A site made of an open strand edge flanked by greasy helices poses a double chemical problem. The strand's backbone amides and carbonyls need hydrogen-bond partners, while the nonpolar side chains around them need shelter from water. Our example is a PfkB family carbohydrate kinase from Companilactobacillus, possibly just one domain of it, paired with an 80-residue minibinder. Every structure and outcome here comes from building and comparing computed models, and none is measured.

Target sequence: MKILSFGEVMLRLTVPEHMLLEQSDTVRMSTVGTGVNLLGSLSHLGYQTKILTQVPDNSLGKKVAADLRKLGISDECVEYSGNHLGSFFVELGYGSRPERVIYQDRLTSSFCQAEQMNMILKQCLKM

Starting binder: SNKGKQYVVMLFSKSGKKLKKAVVKSMKEVIKELGLDAEVHEDVTEEEIKEIKKDYPDIAKELIKLKKKVKYLVIVIIFN

In silico complex, binder last:
């Protein structure tokens, strides 16, 4: 039983506790994105999970791929290219203060041409 | 267990409508090329997730959570 998700993967940078971003010298990093929570949960239930996405060919890409593997998500369909990884900061909500999201970079990757996407999808679906 | 089905789950933001259209087109082409028996649900409804719940309550539970967070949820069901 295989579940494949397609989408962008991003770095979520959470400000600790009830602090504002300007009050903190630290953040908790986590890998998030389209279907990551779904695939992680289903992997714990024993399903085979894969993600089709693109990450940069650098340490940020390696970090994201490692986090996916820790969640039990196969990185066989992850493409390493370019220098871009989307990211955002989160200030947690409490009391009357709502949660706030601060996007550092919101570029949506268009990493595949139609023919390249077909080839990658064929490879992923055969596995 | 569901031995006869594979699920491809694709999620898009409101700004990702063009990307959704391109990805769905590519998926349909690959399904035809590989001769797969598949259903493509481009704008999955809660009723369609309810049908999945009959066989796979754990998958349906996760899809319901996800449906609340995304603008577009595409599901491809591939039958073996």

At the start, the binder's first strand pairs with the target's strand, with binder Y7 and V9 making backbone hydrogen bonds to target K2, L4, S5 and F6. The binder's first helix lies against target M117, N118, L121, K122 and L125, and its third helix covers target L38, L42, L45 and Y47.

All edits are in the binder. Each mutant is made from, and compared with, the best design so far, which we call the reference.

## Mutant 1: L19→V and E33→R

The mutant carrying L19→V and E33→R is predicted to be a far weaker binder than the reference. Binder L19 has no consistent partner, whereas E33 forms a salt bridge with target K122. Arginine would put like charges together there, a plausible cause of the loss. However, the mutant cannot be placed reliably on the target, and valine may share the blame. We keep the starting design.

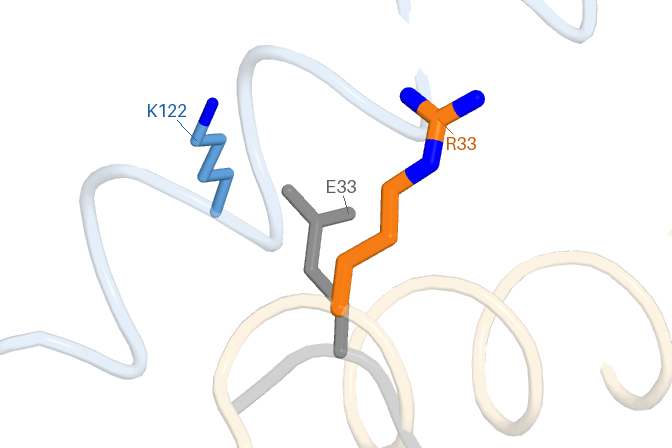
E33→R beside target K122, with the old side chain gray, the new one orange and the target blue. In every panel, a dashed line is a polar contact in that particular model; the discussion ignores those that don't recur across predictions.

## Mutant 2: Y56→F and L63→N

After Y56→F and L63→N, the modelled interface is far less stable. In the reference, Y56 only grazes target Y47, while L63 rests against target L38. Polar asparagine probably suits that leucine poorly, and it is also a weaker helix former. With no trustworthy placement for the mutant, we cannot check this reading, and neither edit is kept.

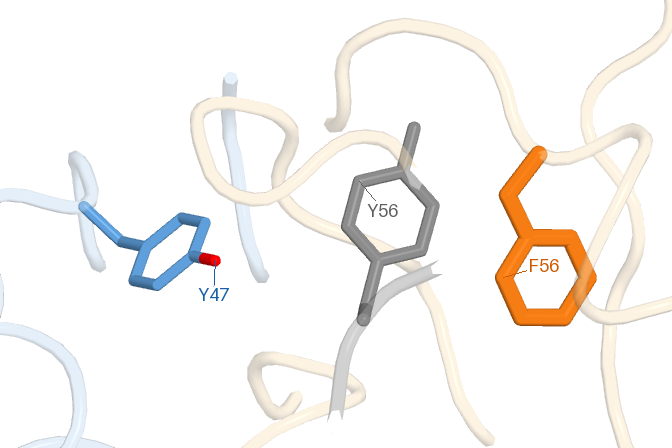
Y56→F near target Y47, with the mutant laid onto the earlier design's pose.

## Mutant 3: Y7→F and V23→I

Let's talk about Y7→F and V23→I. Together they help predicted binding greatly. F7 preserves the backbone hydrogen bonds to target K2 and L4 and the contact with I3, but draws away from M1. I23 stays against target F6 and gives up valine's contact with M117. Elsewhere, binder Q6 gains a hydrogen bond to the backbone of target L125.

Both edits add nonpolar character, but the contacts do not clearly explain so large a gain, and neither edit can claim it alone. This mutant becomes the reference.

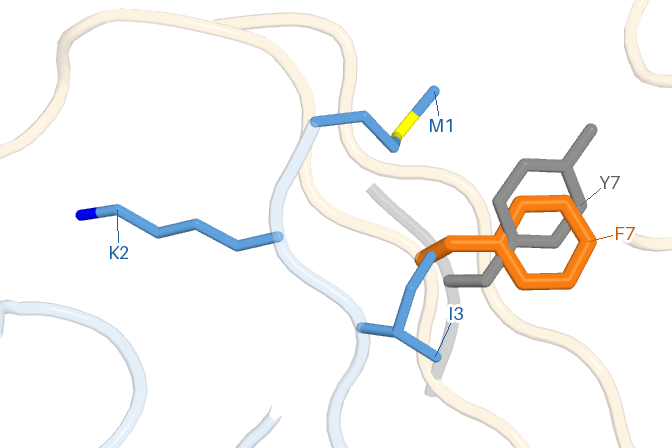
Y7→F with target M1, K2 and I3.

## Mutant 4: L11→G

As a result of L11→G, predicted affinity increases. Leucine presses against target T34, which glycine scarcely reaches. Binder V9 also loses contact with target L38, and binder M27 with target L125. Lost contacts do not explain an improvement, though removing bulk or freeing the backbone may let the strand settle more comfortably. G11 is carried forward with F7 and I23.

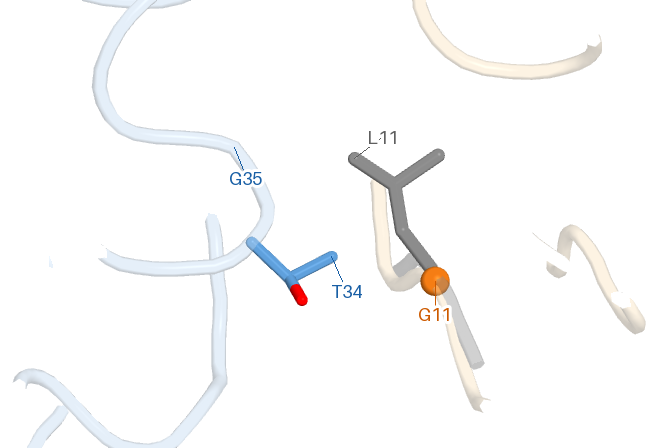
L11→G with target T34 and G35.

## Mutant 5: Y56→H

The Y56→H mutant is computed to engage the target about as strongly as the reference does. In this reference, the loop residue Y56 leans on target M1, and histidine only brushes it. The hydrogen bond from binder D58 to target Y47 also goes, as does the contact between binder I78 and target L125. These contacts seem dispensable here, and the reference stands.

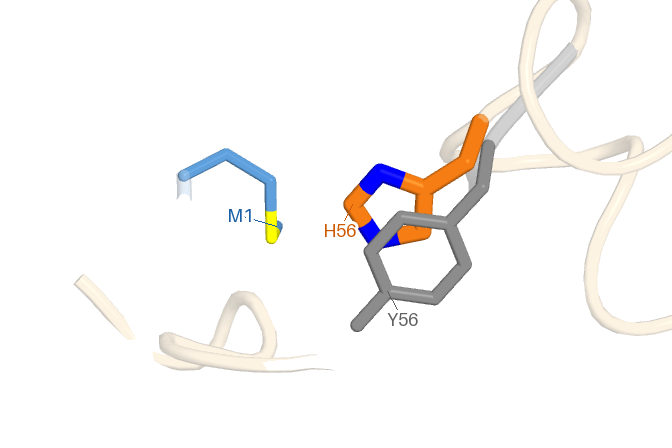
Y56→H next to target M1.

## Mutant 6: F7→Y and I78→Q

With F7→Y and I78→Q, we have a roughly equally effective binder in the prediction. Tyrosine matches phenylalanine's present contacts with target M1 and I3, along with its strand pairing. Q78 trades nonpolar contact with target L125 for a hydrogen bond to its backbone. Binder M27 regains target L125, while contacts with target N118 and K122 thin out.

Unless the edits offset each other, the hydroxyl at binder position 7 matters little. Neither edit is kept.

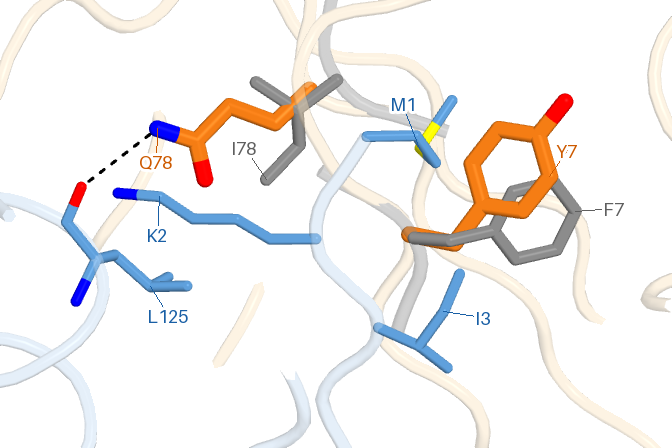
F7→Y and I78→Q with target M1, K2, I3 and L125.

## Mutant 7: V8→Y

The interface after V8→Y is predicted to be less stable. Valine sits against target L4, and tyrosine extends to target L125 as well. Binder V30 and L34 also pick up that leucine, but E29 and V30 lose their hold on target N118, and E33 no longer lies against target K122. The large ring may be nudging the first helix out of place, so new contacts need not mean a better fit. V8 stays.

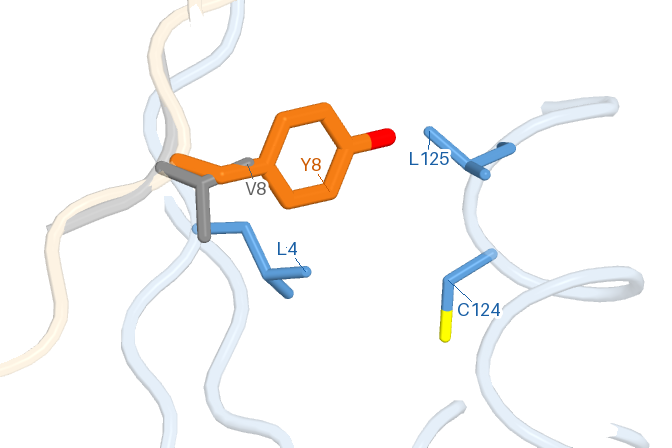
V8→Y among target L4, C124 and L125.

## Mutant 8: G4→V and V30→I

Consider G4→V with V30→I. The pair leaves predicted binding about the same. Binder position 4 skims target M1 before and after, while I30 keeps target L121 and K122 but loses N118. Elsewhere, nonpolar contacts reshuffle and the hydrogen bonds from binder E29 and D58 disappear. Gains and losses may balance, and we keep the reference.

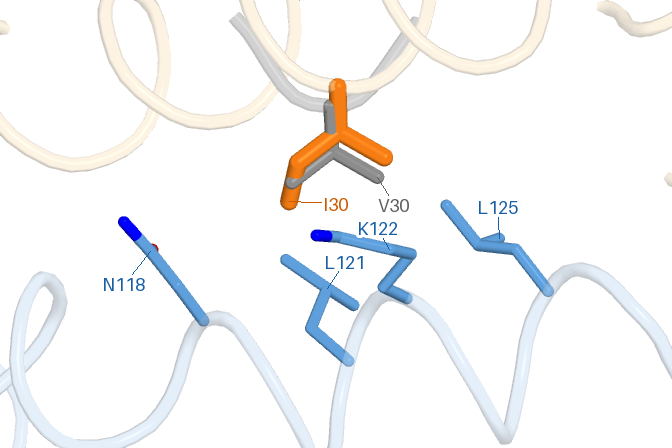
V30→I with target N118, L121, K122 and L125.

## Mutant 9: E29→R

With E29→R, computed affinity holds. Glutamate accepts a hydrogen bond from target N118, whereas arginine makes only glancing contact. Even reversing the charge has little effect, perhaps because water can satisfy the asparagine just as well. E29 remains in the reference.

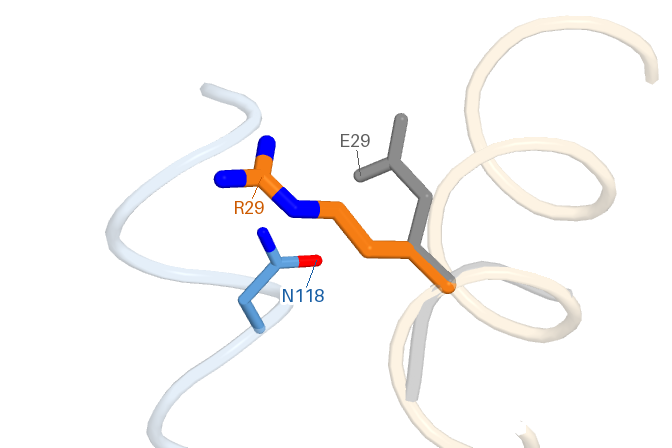
E29→R beside target N118.

## Mutant 10: V8→A

The V8→A mutant is expected to engage the target about as strongly as the reference. Alanine still reaches target L4, although binder L66 loses contact with target L38. Set beside the tyrosine result, this suggests that a small side chain is enough at binder position 8 and that a large one is hard to accommodate. We retain valine.

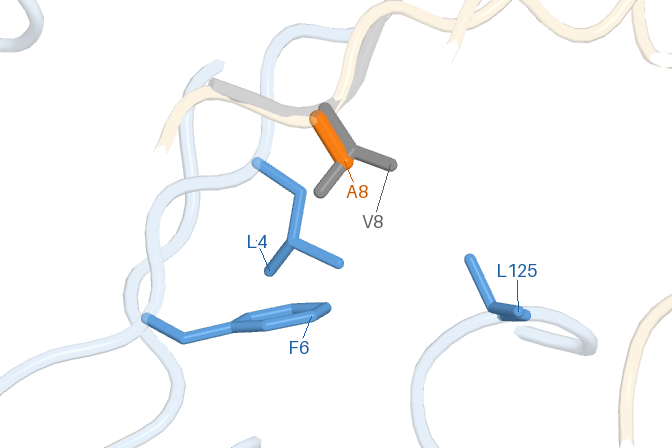
V8→A with target L4, F6 and L125.

## Mutant 11: F7→L and I23→S

Combining F7→L and I23→S gives a stronger predicted binder. L7 keeps the contacts with target M1 and I3 and the backbone bonds to K2 and L4, so these need no aromatic ring. S23 still meets target F6 but lacks the M117 contact that I23 makes in the current reference. Binder M27 and L34 now close onto target L125, and binder Y56 onto target Y47.

The smaller side chains may let neighbouring parts of the binder settle closer, though we cannot divide the credit. Both edits join G11 in the new reference.

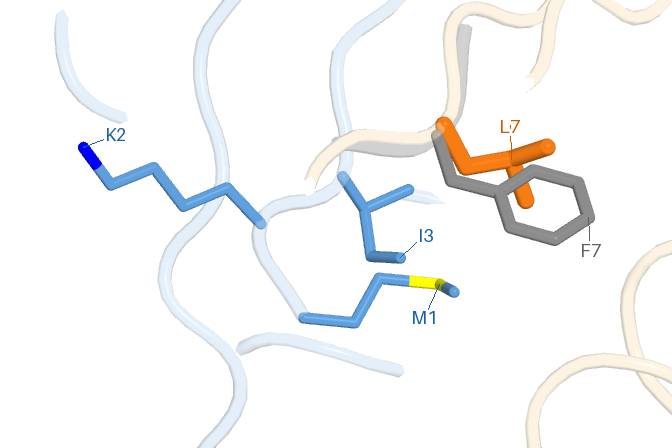
F7→L with target M1, K2 and I3.

## Mutant 12: L34→I and D58→V

After L34→I and D58→V, the modelled interface is about as stable as before. I34 covers target K122, L125 and K126 just as leucine does. V58 still touches target Y47, but cannot hydrogen-bond to it and loses target L45. Binder Y56 and I59 also slip off target Y47 and L42, respectively. Again the D58 hydrogen bond looks optional. The reference is unchanged.

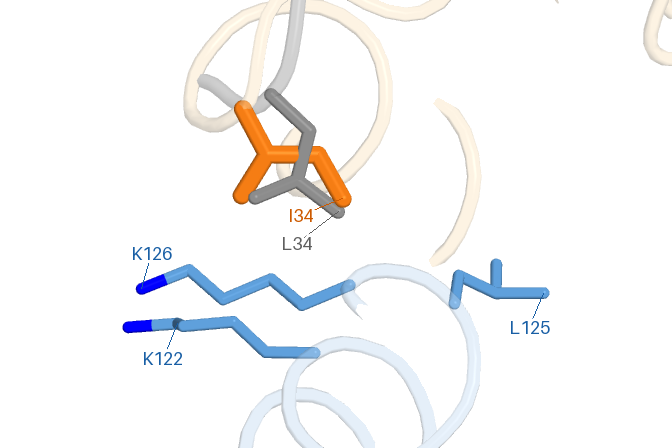
L34→I against target K122, L125 and K126.

## Mutant 13: Q6→S and L63→R

Now take Q6→S and L63→R. They hurt predicted binding badly. Glutamine lies across target K2 and L4, which the shorter serine hardly reaches. L63 has only marginal contact with target L38 in this reference, and arginine finds no lasting partner. Despite some new contacts elsewhere, binder Y56 and I59 lose target Y47, and binder K69 approaches the like charge of target R12.

A charge at position 63 may disturb how the third helix sits, but the lost strand contacts could matter too. Both edits are dropped.

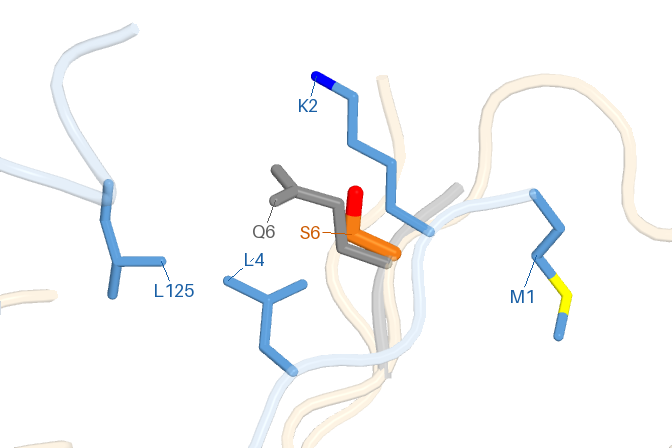
Q6→S with target M1, K2, L4 and L125.

## Mutant 14: L19→Y

Following L19→Y, predicted affinity stays about level. In this reference, L19 rests on target C112, and tyrosine does the same. There appears to be room for a ring here without any reward for it, so we keep leucine.

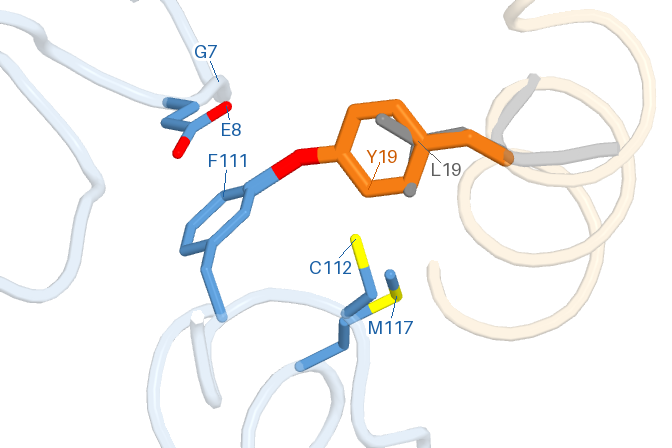
L19→Y with target G7, E8, F111, C112 and M117.

## Mutant 15: L7→I

In the model, the L7→I mutant engages the target about as firmly as the reference. Both isomers contact target M1 and I3 and pair with K2 and L4. Those hydrogen bonds belong to the backbone, which probably explains why they survive each side chain tried here. L7 stays.

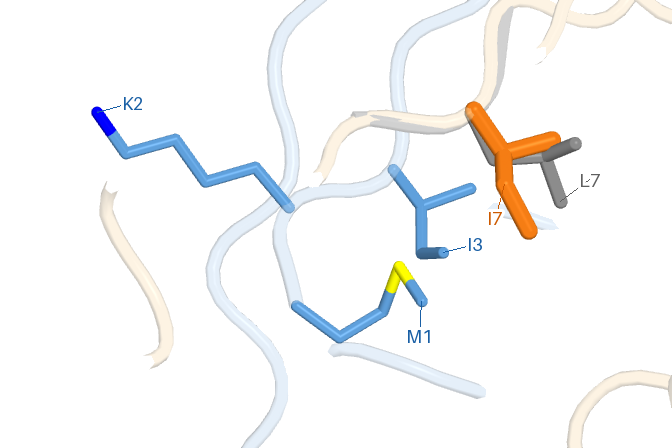
L7→I alongside target M1, K2 and I3.

## Mutant 16: A22→R and K69→R

The mutant with A22→R and K69→R is predicted to bind about as well as the reference. R22 keeps alanine's contact with target M117, possibly through the nonpolar stem of its side chain. Binder position 69 remains positive and at the fringe of target N37. Neither edit is carried forward.

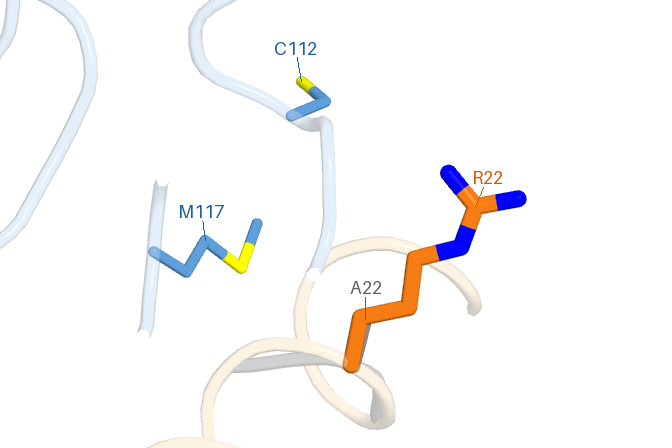
A22→R near target C112 and M117.

## Mutant 17: L7→F and L63→V

With L7→F and L63→V, the computed interface is less stable. F7 reproduces leucine's contacts along the target strand, and V63, like L63, only grazes target L38. The losses lie farther away, where binder L19 leaves target C112 and binder Y56 leaves target Y47.

The ring may undo part of the gain in mutant 11, or valine, which branches close to the backbone, may suit the third helix poorly. We keep the reference.

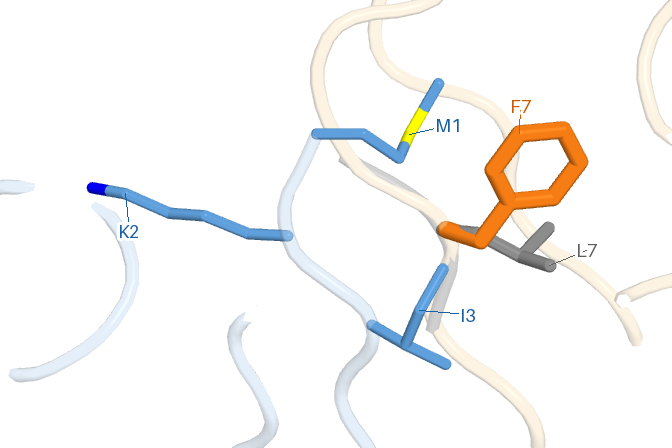
L7→F with target M1, K2 and I3.

## Mutant 18: M10→K and E29→P

Let's turn to M10→K and E29→P. Together they hurt predicted binding. K10 still lies against target F6, but brings a charge to a nonpolar contact. P29 loses the hydrogen bond to target N118. Binder V9 also loses its bond to target S5, while binder Q6 and L19 part from target L4 and C112, respectively.

Mutant 9 gives up the E29 hydrogen bond at little cost, so likelier causes are proline distorting the helix or lysine unsettling the strand. Neither edit is kept.

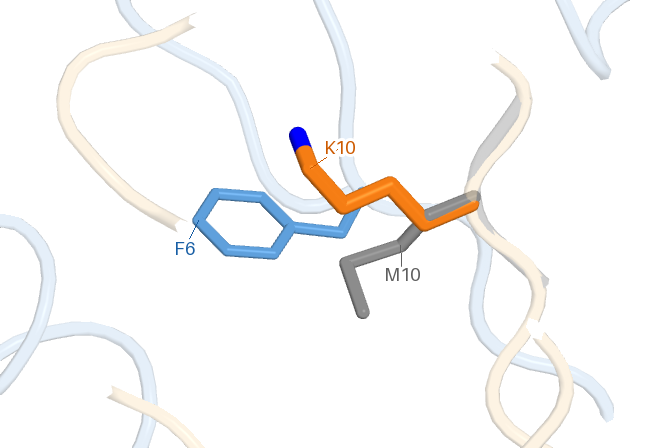
M10→K beside target F6.

## Mutant 19: G4→V and S23→V

As a result of G4→V and S23→V, expected affinity decreases. V4 makes fuller contact with target M1, and V23 reaches target M117 as well as F6. However, binder V9 loses its backbone hydrogen bond with target F6, binder Q6 leaves target K2, and binder L34 leaves target L125.

Since G4→V is tolerated in mutant 8, suspicion leans toward V23, although that comparison involves another reference and partner edit. Local contacts seem to come at the expense of strand pairing, and the reference stands.

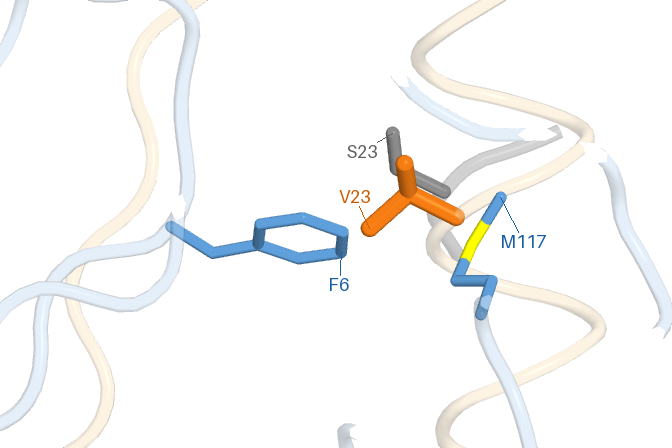
S23→V with target F6 and M117.

## What the predictions favor

The best design overall is mutant 11, which differs from the start by Y7→L, L11→G and V23→S. It is predicted to bind far better than the starting design, and its interface is modelled with confidence.

Final binder: SNKGKQLVVMGFSKSGKKLKKASVKSMKEVIKELGLDAEVHEDVTEEEIKEIKKDYPDIAKELIKLKKKVKYLVIVIIFN

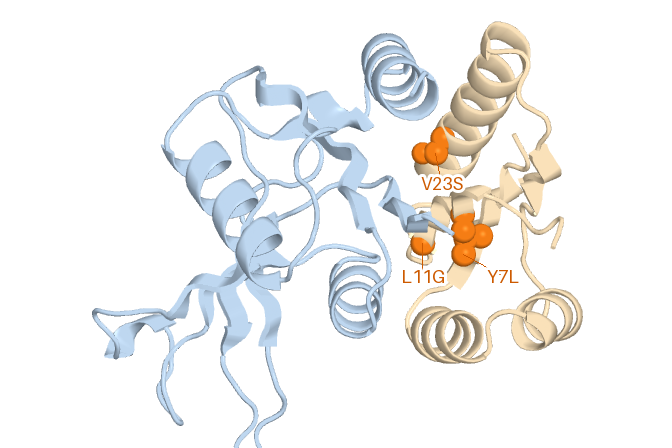
The whole final complex, with the target pale blue, the binder pale orange and the side chains that differ from the start as orange spheres.

The predictions favor a binder that pairs with the target's open strand, using the backbone of binder positions 5, 7 and 9 to bond with target K2, L4, S5 and F6. Leucine or isoleucine at binder position 7 covers target M1 and I3. Nearby, the favored binder has a small nonpolar residue at 8, methionine at 10 and glycine at 11. Serine at 23, facing target F6, does well in combination with leucine at 7.

On the flanks, the favored design buries the target's helices under largely nonpolar side chains. Binder M27, V30, L34 and L36 cover the patch around target L121 and L125, while binder I59 and L66 meet target L42 and L38. Glutamate at binder position 33, opposite target K122, and leucine at 63 both look worth keeping, though the evidence comes only from paired edits. The hydrogen bonds from binder E29 and D58 appear replaceable.

The predictions argue against a bulky ring at binder position 8 and, less certainly, against positive charge at 10 or 33, valine at 23, proline in the first helix and polar or charged residues at 63. Extra bulk earns little in these models, which favor side chains that cover the nonpolar surface while leaving the strand pairing intact.